# Side-chain requirements for a minibinder against an InsJ-like helix-turn-helix protein

The target was the insertion element IS150 protein InsJ-like helix-turn-helix domain-containing protein of Suicoccus acidiformans, or possibly one domain of it.

Target sequence: MGVDGVEFLVRKEVDSLTKRRKTPEEKLAIVEAYLQTDLTYQEVADKYDVTYANVYAWVKKYQQQGRDGFIKPSNLQEAETESDLAETQRLKEYKKTLLLEKKFLEVQRIALMRKGVVRQRVGRLDDELICFMTIYELAEEGYNLSLLTRVLEVSSLRYYIWLLGQN

Starting binder, 75 residues: SSEKEEMEKEEKMELKPQIFDVYYEILTKFFPELSDEEIEDHLLEMEELIANKNPKEMEEVKQMVKELYEMLAAQ

Co-folded model of the target and the binder:
Amino acid sequence: MGVDGVEFLVRKEVDSLTKRRKTPEEKLAIVEAYLQTDLTYQEVADKYDVTYANVYAWVKKYQQQGRDGFIKPSNLQEAETESDLAETQRLKEYKKTLLLEKKFLEVQRIALMRKGVVRQRVGRLDDELICFMTIYELAEEGYNLSLLTRVLEVSSLRYYIWLLGQN
Amino acid sequence: SSEKEEMEKEEKMELKPQIFDVYYEILTKFFPELSDEEIEDHLLEMEELIANKNPKEMEEVKQMVKELYEMLAAQ
């Protein structure tokens, strides 16, 4: 569990590159099947050979974003008129992505340095516990907790459970 | 007994949505920067966490998630 949170993100991305997922149209069809029946999320998941979490997430997305969250209008036939706006929007998203990556690497470096200090101080403790202590110290200094759990590759849920036990 | 197994199966079926509803609210309310895909991934992780748990253990997960919600809300 200790590295499951951040390692989940990294290893999940690797797994996604080697596996095929449902298309947006297939996801939408599953959601609409749920909405048109009295089946539970689990029954729909079993029927369509997907996970409960898949059905849950897709239904929630539909409830908030409707069909537009899954199927976008074709952009190819309108590309000429929208090219400058689309390019501006793409550049804006690219800049946002780069800023997030810069922030991730910055916090990762800080967190690993602090982890070393904590490990030296506490000695022979489980690595996950050392990570949690590190996250706790840095979170009190104002670092983003979600980012800290990601950079140290621990489950945020397990961190908060650990934090509950410190009280 | 077959009847006991059915009761446990039904109990798990009732607990799972309760856990997911609270966890989903945590993810969306307290972690608004998460994309739809990241939220789905966290929900998959939760499903994996509870996959082999009996109803008593799932009730513990439910209480843990509720306490997590309250801790985050108090910040």

The site had two parts. Binder helices 1 and 2 met a patch running from target Q42 to Q65, where aromatic residues and alanines lay among polar groups. Helix 3 covered a hydrophobic patch formed by target Y160, I161, L163 and L164. All structures were predicted, and every binding outcome was computed from them rather than measured. Each round mutated the best design so far, termed the baseline.

## The surface around target Y56 and A57

Round 1 introduced E40D/H42N/E67D. Binder E40 had hydrogen-bonded to target N54 and W58, H42 had lacked a stable partner, and E67 had rested against target L164. With these mutations, the binder ended up binding worse in the prediction. No reliable pose emerged, so the cause was uncertain, although aspartate may have been too short to reach the partners of E40.

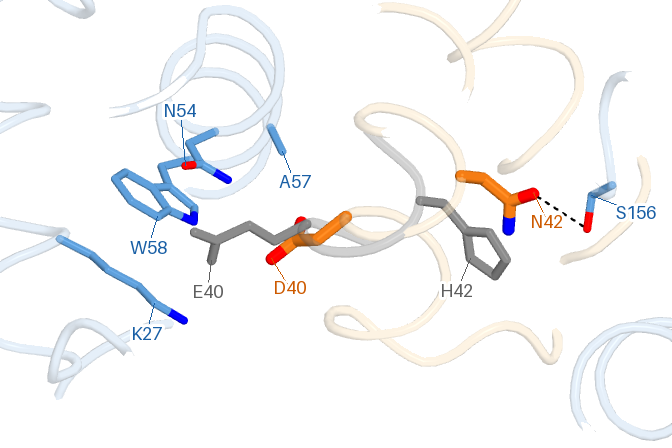
E40D and H42N near target K27, N54, A57, W58 and S156, with old side chains gray, new ones orange and target residues blue. Dashes in these pictures mark polar contacts in a single prediction; the discussion ignores those that don't recur across predictions.

Round 2 tested D36E/E37Y/L43F. Binder D36 had contacted target K61 and Q65, E37 had grazed K61, and L43 had lain against target Y56 and A57. The combination was flagged for a predicted loss of affinity. The binder could not be placed with confidence; crowding by the larger F43 was one possible reason.

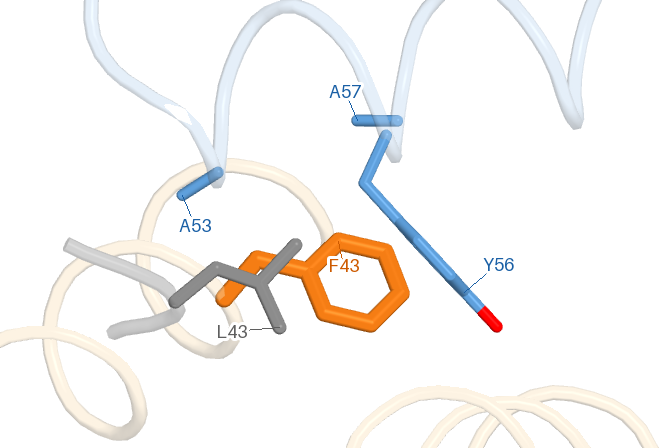
L43F beside target A53, Y56 and A57.

In round 3, F20H replaced a ring that had nestled against target Y52, A53 and Y56. Compared with the baseline, it was predicted to reduce affinity. The modelled arrangement was again unreliable, suggesting that the smaller, more polar histidine suited this largely nonpolar surface poorly. The starting design remained the baseline.

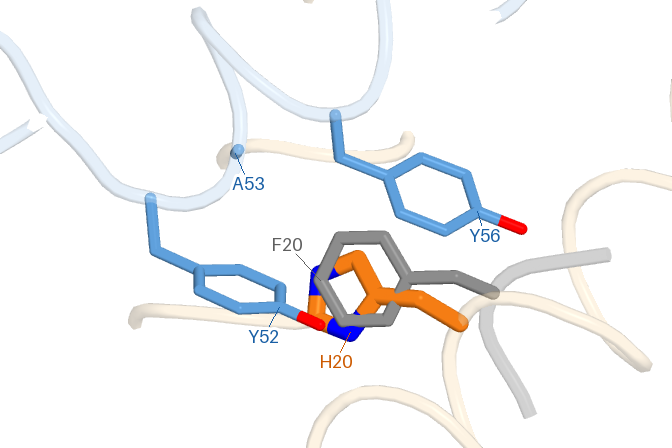
F20H among target Y52, A53 and Y56.

## The surface around target L157 and Y160

Round 4 made L72F in helix 3, where the leucine had touched target Y160. In its presence, modelled binding appeared enhanced, and the mutation was kept. F72 met the same tyrosine, probably offering a broader surface for contact between rings.

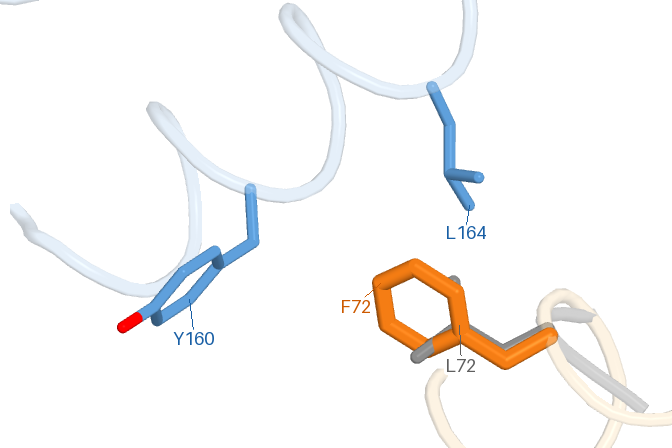
L72F near target Y160 and L164, with the old binder laid onto the new pose.

Round 5 combined L27N/H42K/L49F. Binder L27 had brushed target Y160, H42 had skimmed target S146, S156 and Y160, and L49 had made no lasting contact. The binder ended up with better predicted binding, and all three mutations were carried forward. N27 remained marginal, K42 hydrogen-bonded to target S156, and F49 covered target L157 and I161, while binder M64 reached target L164. Both the hydrogen bond and the added nonpolar burial could have helped, but their effects were not separated.

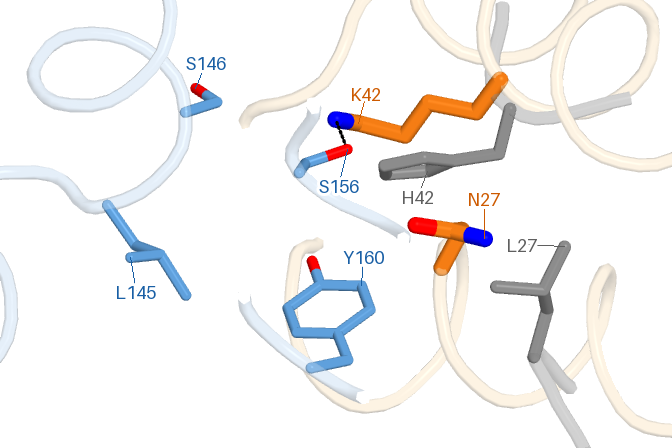
H42K and L27N with target L145, S146, S156 and Y160.

Round 6 introduced E67Q at a glutamate that now only grazed target L164. It registered as a computed gain in affinity and joined the baseline. Q67 settled against that leucine, although binder M64 lost its contact there. A neutral amide was presumably easier to accommodate beside a hydrophobic side chain than a charged carboxylate.

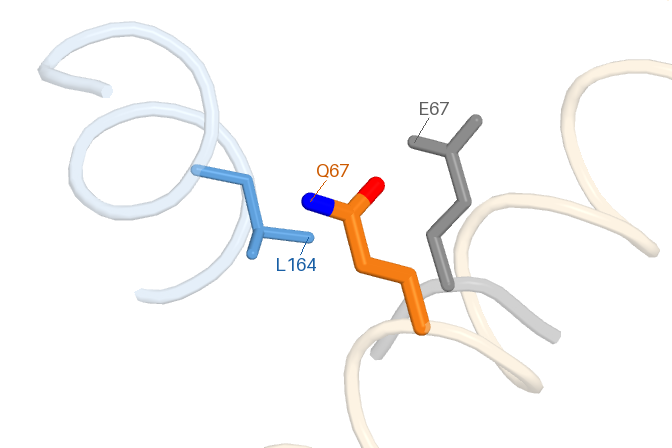
E67Q beside target L164.

Round 7 tested K16T/E33M/F49Y. Binder K16 had hydrogen-bonded to target Q42 and lain along Y52, E33 had hydrogen-bonded to target N144 and S146, and F49 had spanned target L157 and I161. Relative to the baseline, the set was predicted to lower affinity and was dropped. T16 kept only target Y52, M33 scarcely reached N144, and Y49 kept only L157. Any of these losses might have outweighed the gains elsewhere, which included a salt bridge from binder D36 to target K61.

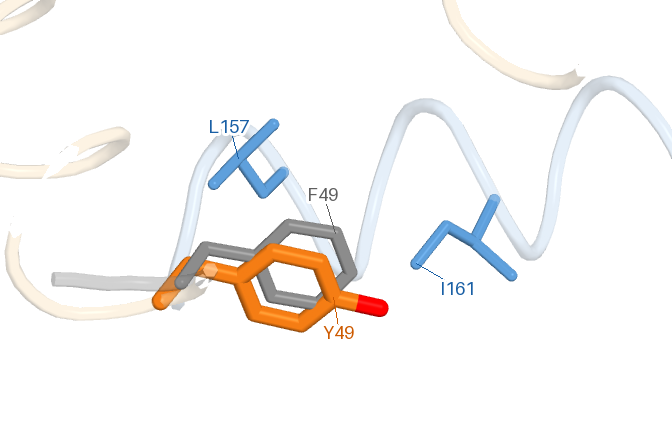
F49Y beside target L157 and I161.

Round 8 made F49M alone, replacing the ring that bridged target L157 and I161. With methionine present, computed binding appeared diminished, so F49 stayed. M49 held target L157 but missed I161, and new contacts elsewhere did not compensate. The rigid, wholly nonpolar phenyl ring seemed better shaped to cover both residues.

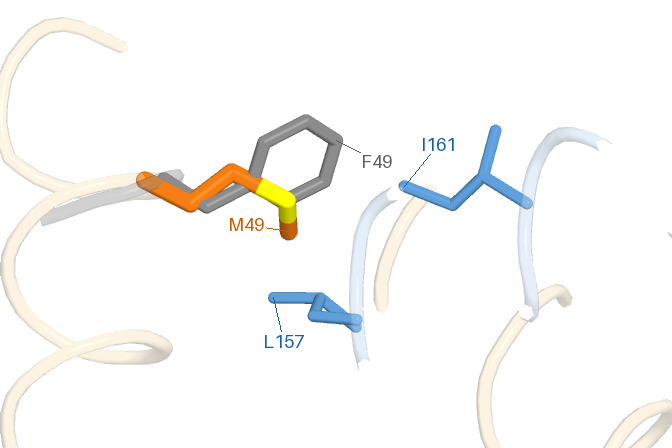
F49M beside target L157 and I161.

In round 9, M71I altered a residue that had leaned on target L163. The binder was predicted to bind about as well as before, and the baseline was unchanged. I71 only brushed target L164, but other contacts appeared, including one from binder M64 to that leucine, and may have offset the loss.

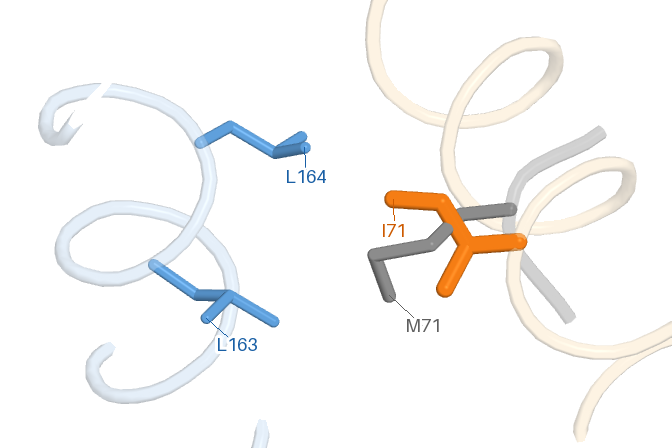
M71I near target L163 and L164.

## Polar contacts across the two patches

Round 10 introduced E47R. The glutamate had hydrogen-bonded to the backbone of target Y52 and A53. The mutation was flagged for weaker predicted affinity and was not retained. R47 lay against target T51 and A53 without those bonds, and binder E40 lost its hydrogen bond to target N54 while gaining a salt bridge to target K27. A carboxylate can accept hydrogen bonds from backbone amides whereas the arginine side chain cannot, which probably explained the result.

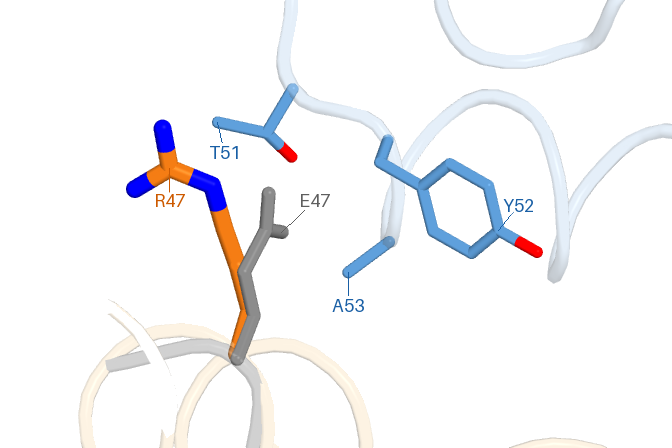
E47R near target T51, Y52 and A53.

Round 11 made E33T in the binder loop, where the glutamate had hydrogen-bonded to target N144 and S146. Against the baseline, it was predicted to reduce affinity and was set aside. T33 found no consistent partner, most likely because threonine was too short to cross the gap.

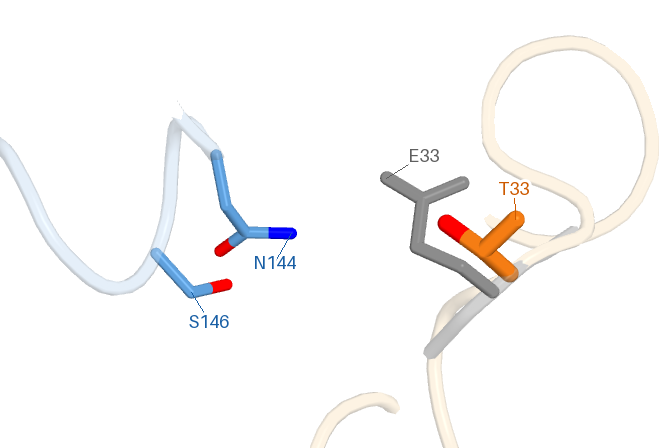
E33T near target N144 and S146.

Round 12 combined Y24Q/E45K/M71E. Binder Y24 had rested on target Y56 and K60 and hydrogen-bonded to Q64; binder E45 had hydrogen-bonded to target S155 and touched L157; binder M71 had met target L163. In the presence of these mutations, modelled binding appeared greatly diminished, and the baseline stood. Without a trustworthy pose, the effects of removing a ring, reversing a charge and placing an acid by a hydrophobic patch could not be distinguished.

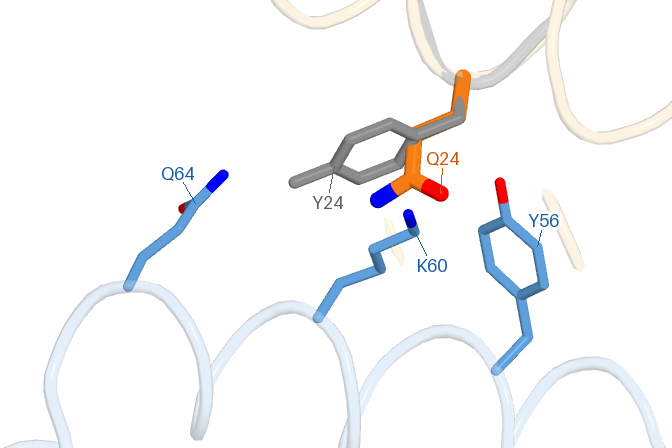
Y24Q near target Y56, K60 and Q64, with the variant laid onto the earlier design's pose.

Round 13 tested K16Y/E40Y/F49M. Binder K16 had hydrogen-bonded to target Q42, and E40 to target N54 and W58, while F49 had covered target L157 and I161. This variant ended up with far worse predicted binding and was discarded. Y16 still touched target Y52, and Y40 target A57 and W58, but their hydrogen bonds were gone, and M49 again missed target I161. Since F49M alone had cost less, the tyrosines probably added to the penalty, singly or together.

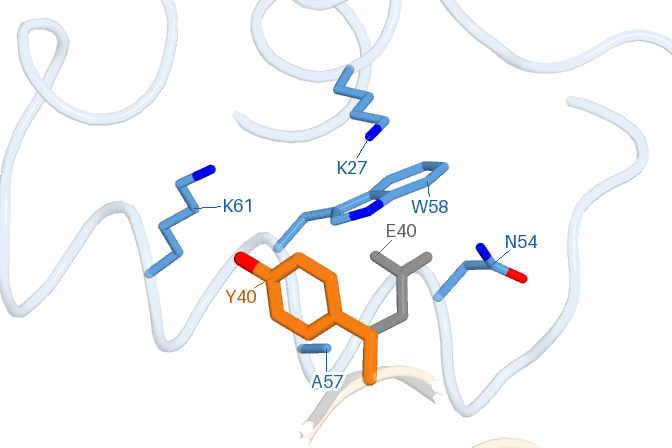
E40Y among target K27, N54, A57, W58 and K61.

## The margins of the interface

Round 14 introduced D36M/F49A/Q67Y. Binder D36 had touched target K61 and hydrogen-bonded to Q65, F49 had bridged target L157 and I161, and Q67 had met target L164. The set registered as a computed loss of affinity and was rejected. M36 lay along target K60 and K61 without the hydrogen bond, neither A49 nor Y67 held a stable contact, and binder M64 left target I161. Poorer coverage of the hydrophobic patch was a plausible contributor.

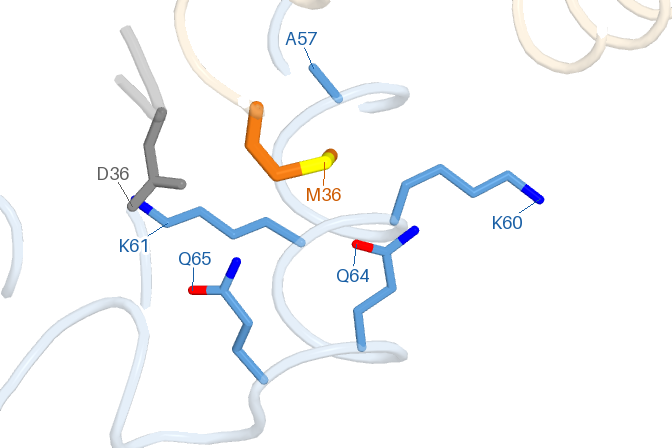
D36M near target A57, K60, K61, Q64 and Q65.

Round 15 made E3L/P17E/K62L. Binder P17 had grazed target Y52, while E3 and K62 had no persistent target partners. Compared with the baseline, the set was predicted to enhance affinity and was adopted. E17 lightly touched target Y41 and Y52, the leucines made no stable contact, and binder M13 regained contact with target Q42. These contacts explained little. Removing a proline may have steadied helix 1, but that mutation was not tested alone.

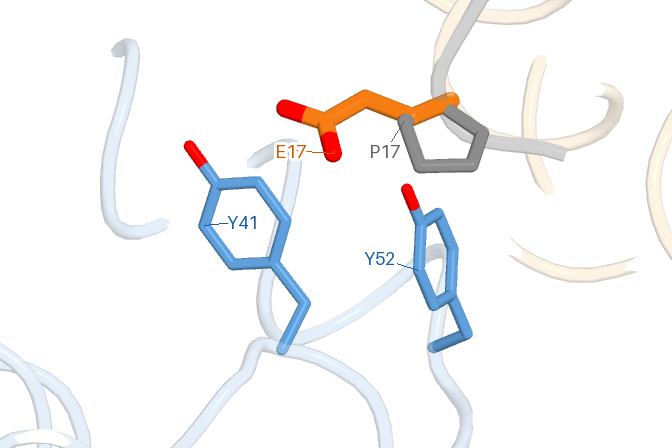
P17E near target Y41 and Y52.

## The interface as a whole

The best design carried E3L/P17E/L27N/H42K/L49F/K62L/E67Q/L72F. It was predicted to bind far better than the starting binder, with a confidently modelled interface.

Final sequence: SSLKEEMEKEEKMELKEQIFDVYYEINTKFFPELSDEEIEDKLLEMEEFIANKNPKEMEEVLQMVKQLYEMFAAQ

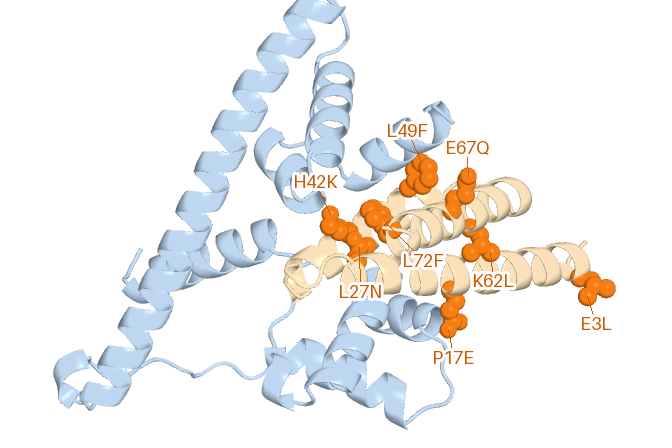
The final complex, with the target pale blue, the binder pale orange and side chains that differ from the start as orange spheres.

At the patch around target Y56, the predictions favored a nonpolar ring at binder position 20 and a glutamate at 47 to engage the target backbone. Binder Y24, D36, E40 and L43 also carried this surface, although they were varied only in combinations. At the second patch, the predictions favored phenylalanine at binder positions 49 and 72, neutral glutamine at 67, and a long hydrogen-bond acceptor at 33. Binder K42 and E45 added hydrogen bonds to target serines, and position 71 tolerated isoleucine in place of methionine. The predictions weighed against shortening E33, reversing the charge of E47, making F20 more polar, or giving position 49 a side chain that failed to span target L157 and I161.